Engineer: A histidine sits on a strand in the middle of this site, on a WGR domain-containing protein from Iodobacter.

The target sequence is MAKKLSEEHQQLLDQLQSARCIEWHSIDPSRNRFRFYIIECLPADLFGMLELTIRNGRIGHVSANKPRCLVVVESVQEQVTAMRKECARRLKHGYMPVIVHQ

The starting antibody Fv is VH: EVQLVESGGGLIQPGGSLRLSCSASEFTISDNFMTWVRQAPGKGLEWVSIILPYGDTQYADSVKGRFSISRDDSRNTLYLQMNSLRAEDTAVYYCARINLSKSSPFYHYTIDIWGQGTMVTVSS VL: QSALTQPPSASGSPGQSVTISCTGTRSDVGLYSYISWYQQHPGKAPKLIISEDSKRPSGVPARFSGSKSGNRASLTVSGLQTEDEADYYCSSLETRTLIHVFGTGTKVTVL

This is the structural model for those sequences.
Amino acid sequence: MAKKLSEEHQQLLDQLQSARCIEWHSIDPSRNRFRFYIIECLPADLFGMLELTIRNGRIGHVSANKPRCLVVVESVQEQVTAMRKECARRLKHGYMPVIVHQ
Amino acid sequence: EVQLVESGGGLIQPGGSLRLSCSASEFTISDNFMTWVRQAPGKGLEWVSIILPYGDTQYADSVKGRFSISRDDSRNTLYLQMNSLRAEDTAVYYCARINLSKSSPFYHYTIDIWGQGTMVTVSS
Amino acid sequence: QSALTQPPSASGSPGQSVTISCTGTRSDVGLYSYISWYQQHPGKAPKLIISEDSKRPSGVPARFSGSKSGNRASLTVSGLQTEDEADYYCSSLETRTLIHVFGTGTKVTVL
């Protein structure tokens, strides 16, 4: 978690700051690595709590990779901060974004 | 020249089987995402199947259970085994390559190379 | 599998512009992947003319341009020429599964 991000990665995180859903891919054929990672900001629930969910798995597999909760927070700003932190982690683990929704 | 050439099409009766072949030149099939796309006469393009570099596969619902995509790495050849053929399977079948490009910071998938197609006619 | 919706036809005189729409749900156009466009002349294989919503591959004339906003993509052919008479298909990819979706196709006629 303590690794510094490159200037290019910092610029990408700034571009993604308003994203509500991002799909990431990590592709390395030499290691049979074909992975996806979806991060989504859910709208507030009945109690005003805001969830950040993830869904991940192997590209090309339709079997159920159920969404799971990464964190629950009390404000939009906290949700955005959590989203940025998880995006930074994906970059450090060799993921690149494929599609972004705002 | 990077090229894909399909063969094995023909006339077959309903319920029959055919195996289509696709030979690649100047690139290695097993290193790439490869796909089959078909087009019924006078109709649009319909995706059929994909095979990933390590052999994972996906199929369109309309062919699932009847068609099987595979490859022979020693012959650098892609196959589509078509079983239990129906009249609605009548089409030109194209072999194609999916290119994965890295335009930092994003990955992009697109079909960049198409074969010229082979005709399959399913008729009594 | 769902289809992306295109108008069945479009036409223009030489030198004019033609724009073709490609409309899907958010899951078809916006969430899953960038849009590609293919040109197909009668009896020929499709040819990629736009990738990544708006990028032209090497050798594709600058009169072809693409854009996307939300669940709608557009291909514009400006300075229409007789060789532009063809069928045009948009395409999207569900990125998790690599399942492809093609548009319904548009026949462009040069008057």

Analyst: Every gain, loss or tie here, like every structure, is computed rather than measured. Numbering runs sequentially along each chain. Binder residues are marked heavy or light, and the rest are the target's.

Engineer: Heavy Gln58 hydrogen-bonds to the Gly60 backbone, heavy Leu100 rests on Ile27, and light Gly30 has no stable contact. How do heavy Gln58Val, heavy Leu100Asp and light Gly30Arg look together?

Analyst: Poor; predicted binding deteriorates. Light Arg30 reaches His101, but heavy Val58 loses the hydrogen bond, heavy Asp100 leaves Ile27, and heavy Tyr54 loses its bond to Pro29. Those losses probably outweigh the gain.

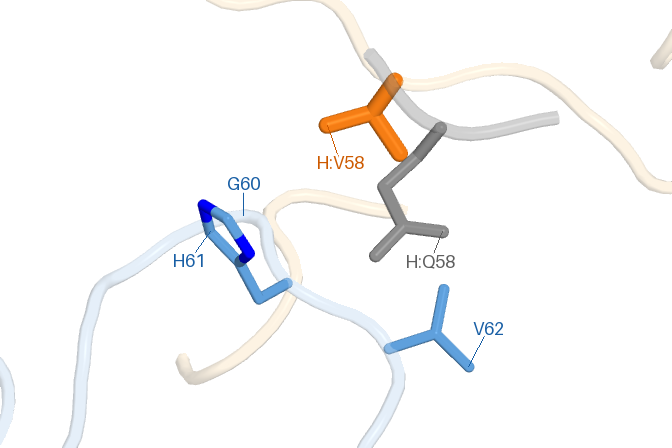
Heavy Gln58Val beside Gly60, His61 and Val62, with the old side chain gray, the new one orange and target residues blue. Only one of the repeated predictions is pictured each time, with dashes for its possible hydrogen bonds; the text goes by what most predictions agree on, which may be fewer bonds.

Engineer: Heavy Tyr54 touches Pro29 and Asn32, heavy Phe106 touches Pro97 and Val100, and light Thr95 bonds to Glu23. If we make heavy Tyr54Lys, heavy Phe106His and light Thr95Gly, do we lose affinity?

Analyst: Yes, predicted affinity falls. The antibody sits differently, with heavy His106 at Lys66 and Pro67 and the other two disengaged. Removing several anchors probably undermines the original arrangement.

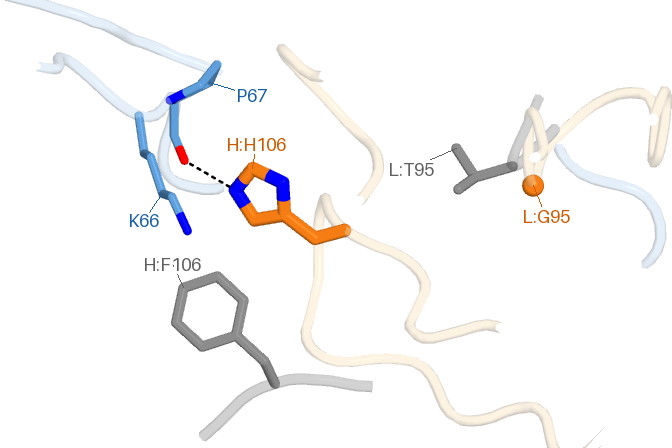
Heavy Phe106His and light Thr95Gly with Lys66 and Pro67, the old binder overlaid on the new pose.

Engineer: In CDR-H3, heavy Pro105 lies against Leu12, while heavy Tyr109 presses on and hydrogen-bonds to that histidine, His25. Would heavy Pro105Ile with heavy Tyr109Phe help or hurt?

Analyst: Hurt badly, in the prediction, leaving no reliable placement. Phenylalanine lacks the hydroxyl for bonding to His25, a plausible cause, though the isoleucine could contribute.

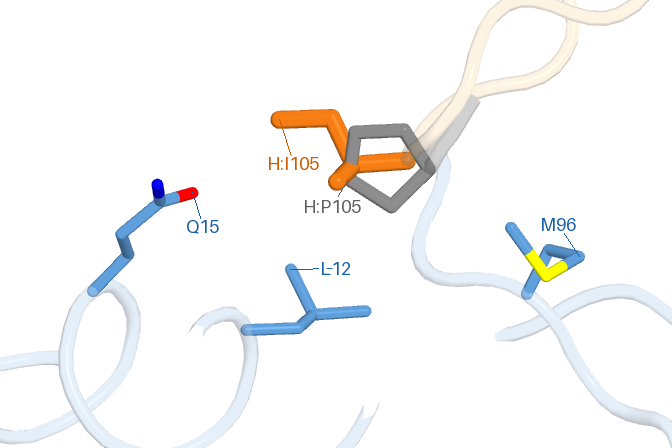
Heavy Pro105Ile with Leu12, Gln15 and Met96.

Engineer: Light Tyr32 grazes Ile99 and His101. With light Tyr32Gln, plus heavy Tyr109Glu and light Thr95Asn at the partners of His25 and Glu23, does the binder become less sticky?

Analyst: Yes, far less sticky by the computation, with no dependable pose. Losing the ring against His25 may matter, but the three edits cannot be separated.

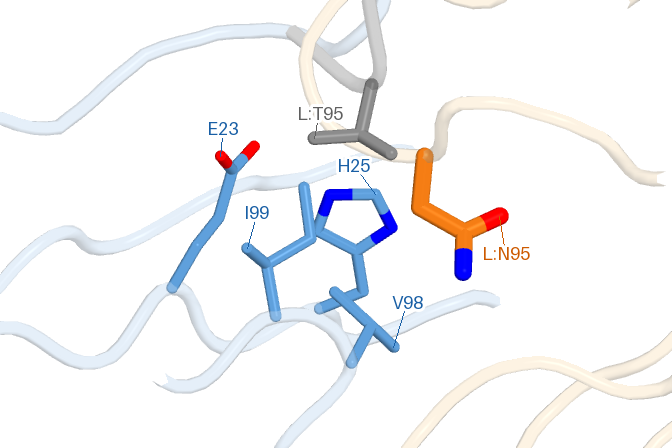
Light Thr95Asn with Glu23, His25, Val98 and Ile99.

Engineer: Heavy Tyr107 contacts His25, Ile27, Met96 and Val98, and pairs backbones with Pro97. How does heavy Tyr107Ile look, alongside light Tyr32Phe near Ile99?

Analyst: Promising: predicted binding improves, making this the current lead. Heavy Ile107 keeps His25, Met96 and the backbone bond, while light Phe32 just brushes Ile99. A beta-branched residue may suit that strand-like pairing, though either edit could be responsible.

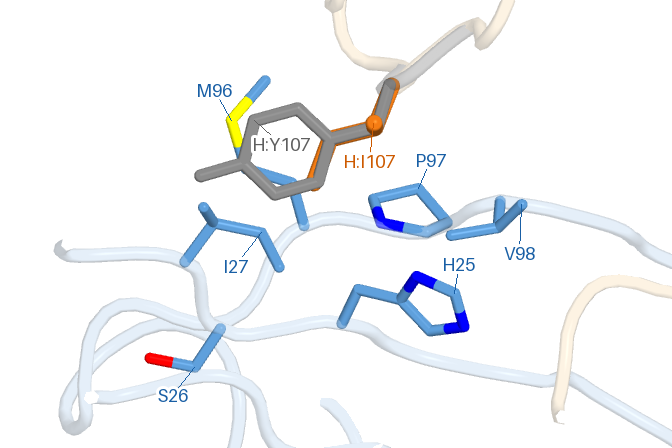
Heavy Tyr107Ile with His25, Ile27, Met96, Pro97 and Val98.

Engineer: Light Phe32 and light Ser33 skim Ile99, the serine also Val98. If we make light Phe32Leu and light Ser33Gly, do we lose affinity?

Analyst: No, modelled affinity is about the same, and the current lead stays. Both faint contacts vanish, suggesting they contribute little, while light Leu31 settles against His101.

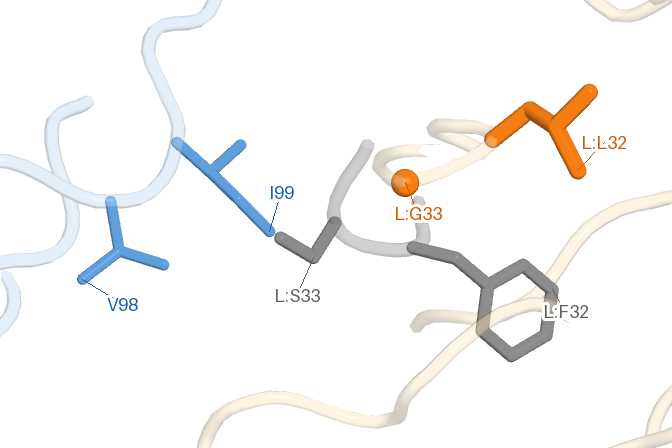
Light Ser33Gly and light Phe32Leu with Val98 and Ile99.

Engineer: Back at the Leu12 and His25 contacts, would heavy Pro105Asn with heavy Tyr109Trp help or hurt?

Analyst: Hurt, as predicted binding goes. The pose shifts, heavy Asn105 meets Met96, and heavy Trp109 finds no lasting partner. The larger ring may not fit beside His25.

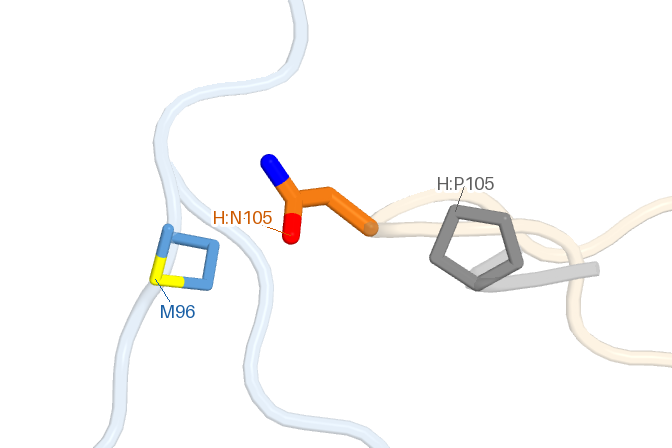
Heavy Pro105Asn with Met96, the old binder overlaid on the new pose.

Engineer: Heavy Phe106 now covers Pro97, Val98 and Val100. Is the heavy Phe106Arg variant less sticky?

Analyst: Yes, it is predicted to be less sticky. Arginine keeps Pro97 and Val100 but loses Val98, and heavy Tyr54 loses its Pro29 bond. This nonpolar patch probably prefers a ring to a charge.

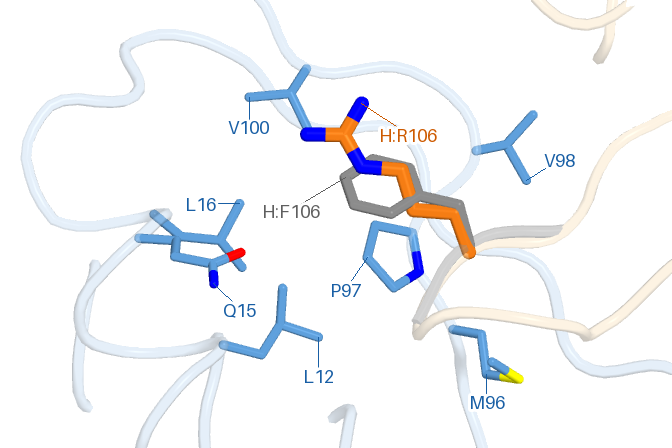
Heavy Phe106Arg with Leu12, Pro97, Val98 and Val100.

Engineer: How do heavy Leu100Ala, heavy Pro105Arg and light Phe32Trp look? The old residues touch Ile27, Leu12 and, faintly, Ile99, respectively.

Analyst: Promising: computed binding improves, and this becomes the current lead. Heavy Arg105 lies along the helix at Glu8 and Leu12 and hydrogen-bonds to Gln11. The other two make no stable contact, though packing changes elsewhere, with heavy Tyr109 gaining Val98. No single edit can take the credit.

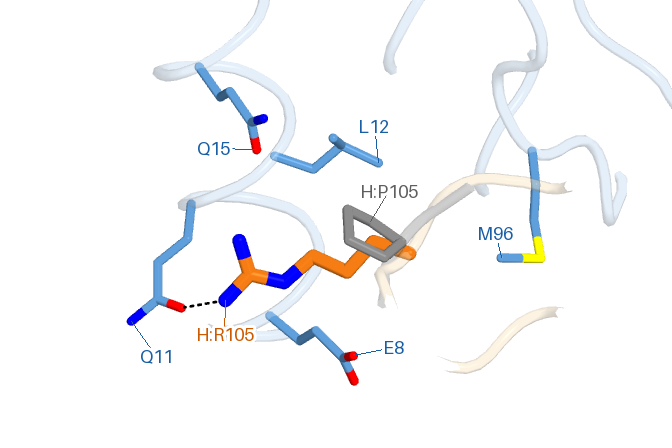
Heavy Pro105Arg with Glu8, Gln11 and Leu12.

Engineer: Heavy Phe106 now also reaches Leu12. Light Arg96 rests on Phe36 and pairs backbones with Gly60, close to the similarly charged Arg55. If we make heavy Phe106Val and light Arg96Tyr, do we lose affinity?

Analyst: Yes, expected affinity falls. Light Tyr96 adds packing and a hydrogen bond to Arg55, but heavy Val106 only grazes Met96 and Pro97. Uncovering the nonpolar patch probably costs more than the tyrosine returns.

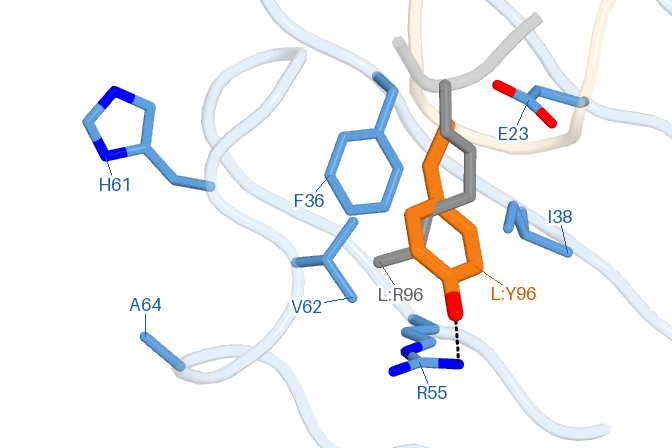
Light Arg96Tyr with Glu23, Phe36, Ile38 and Arg55.

Engineer: In CDR-H2, heavy Tyr54 sits against Asn32, Phe34 and Arg58. Would heavy Tyr54Met help or hurt?

Analyst: Hurt, according to the prediction. Methionine retains Phe34 and Arg58 but misses Asn32. A broad, flat ring likely fills this surface better than a flexible chain.

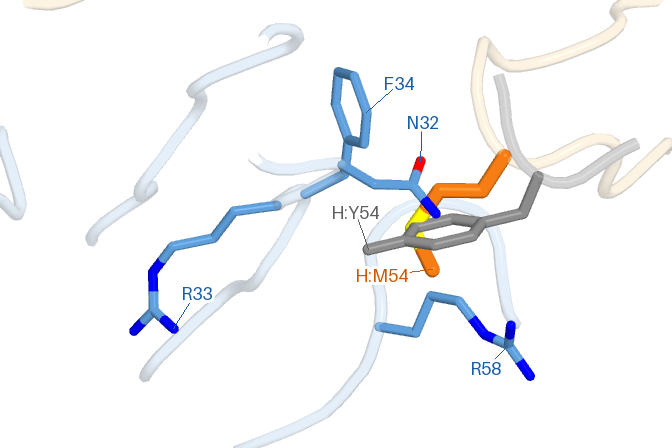
Heavy Tyr54Met with Asn32, Phe34 and Arg58.

Engineer: Light Trp32 has no stable partner, and light Arg96 still neighbors Arg55. With light Trp32Met and light Arg96Glu, does the binder become less sticky?

Analyst: No, about equally sticky as modelled, so the current lead stands. Light Met32 stays unengaged, while light Glu96 forms a salt bridge with Arg55. The cost of stripping water from those charges may offset their attraction.

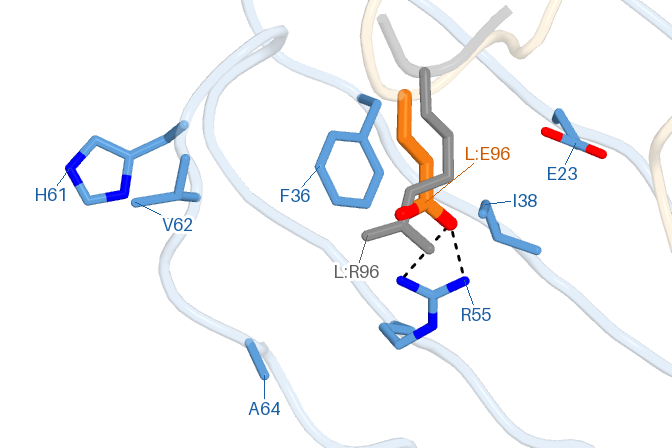
Light Arg96Glu with Phe36, Ile38 and Arg55.

Engineer: Heavy Tyr109 bonds to His25 and leans on both it and Val98. How does heavy Tyr109Ser look alone?

Analyst: Very poor; predicted binding deteriorates sharply, and no trustworthy pose emerges. Serine has a hydroxyl but neither the reach nor the ring. Given the other replacements here, the site seems to need all three.

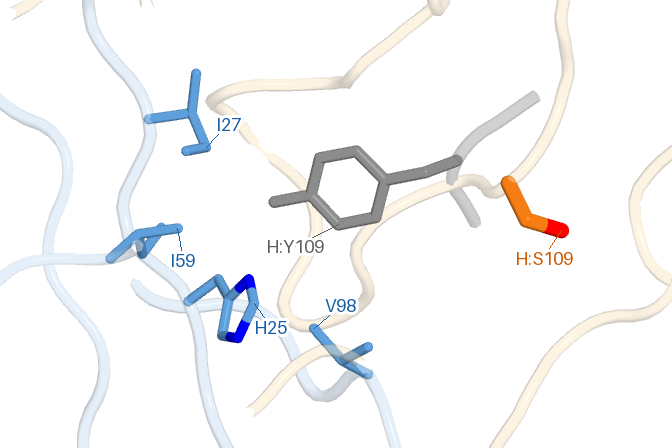
Heavy Tyr109Ser with His25, Ile27, Ile59 and Val98, the variant overlaid on the earlier pose.

Engineer: Heavy Arg105 contacts Glu8, Gln11 and Leu12. If we make heavy Arg105Gly, do we lose affinity?

Analyst: No, we gain predicted affinity, and this becomes the current lead. Glycine merely brushes Leu12, Met96 and Pro97, so its contacts don't explain the gain. It may let the loop seat its neighbors more comfortably.

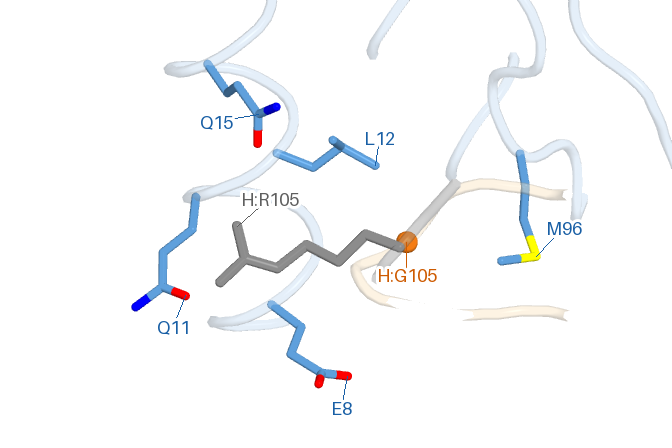
Heavy Arg105Gly with Glu8, Gln11, Leu12 and Met96.

Engineer: Light Arg96 now touches Phe36 and Ala64, with backbone bonds to Glu23 and Gly60. Would light Arg96Gly help or hurt?

Analyst: Neither, really, in the prediction, so the current lead is kept. Glycine retains only the Glu23 bond. Relief from repulsion by Arg55 may balance the lost contacts, or this side chain may simply matter little.

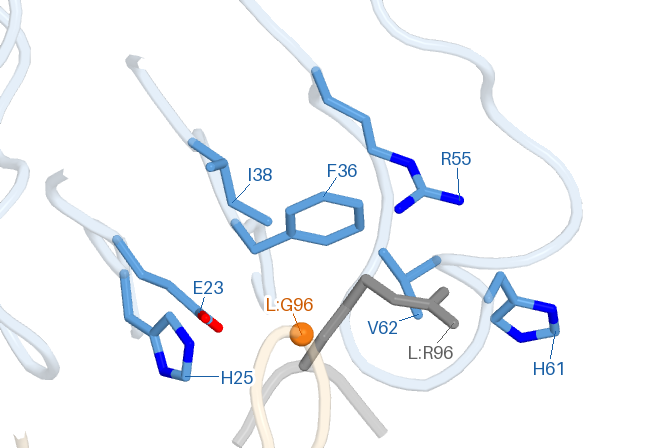
Light Arg96Gly with Glu23, Phe36 and Arg55.

Engineer: Which design is best overall?

Analyst: The one carrying heavy Leu100Ala, heavy Pro105Gly, heavy Tyr107Ile and light Tyr32Trp. It is predicted to bind far better than the start, with a confidently modelled interface in which light Trp32 now meets Cys21, Glu23 and Ile38.

Its sequence is VH: EVQLVESGGGLIQPGGSLRLSCSASEFTISDNFMTWVRQAPGKGLEWVSIILPYGDTQYADSVKGRFSISRDDSRNTLYLQMNSLRAEDTAVYYCARINASKSSGFIHYTIDIWGQGTMVTVSS VL: QSALTQPPSASGSPGQSVTISCTGTRSDVGLWSYISWYQQHPGKAPKLIISEDSKRPSGVPARFSGSKSGNRASLTVSGLQTEDEADYYCSSLETRTLIHVFGTGTKVTVL

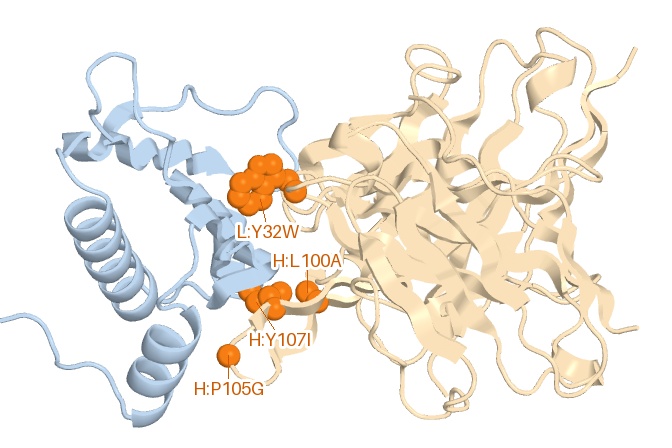
The final complex, target pale blue and binder pale orange, with side chains that differ from the start as orange spheres.

Engineer: What does this target want from a binder?

Analyst: The predictions favor three aromatic anchors: heavy Tyr109 at His25, heavy Phe106 on the nonpolar patch of Leu12, Pro97, Val98 and Val100, and heavy Tyr54 against Phe34 and Arg58. They also favor glycine over arginine at heavy 105. Isoleucine at heavy 107, keeping the Pro97 backbone bond, alanine at heavy 100 and tryptophan at light 32 all belong to improved variants, though none is tested alone. Light 96 is tolerant, and a salt bridge there brings no evident gain. The predictions argue against replacing the anchors with small, flexible or charged side chains, or assuming that another aromatic can stand in for heavy Tyr109.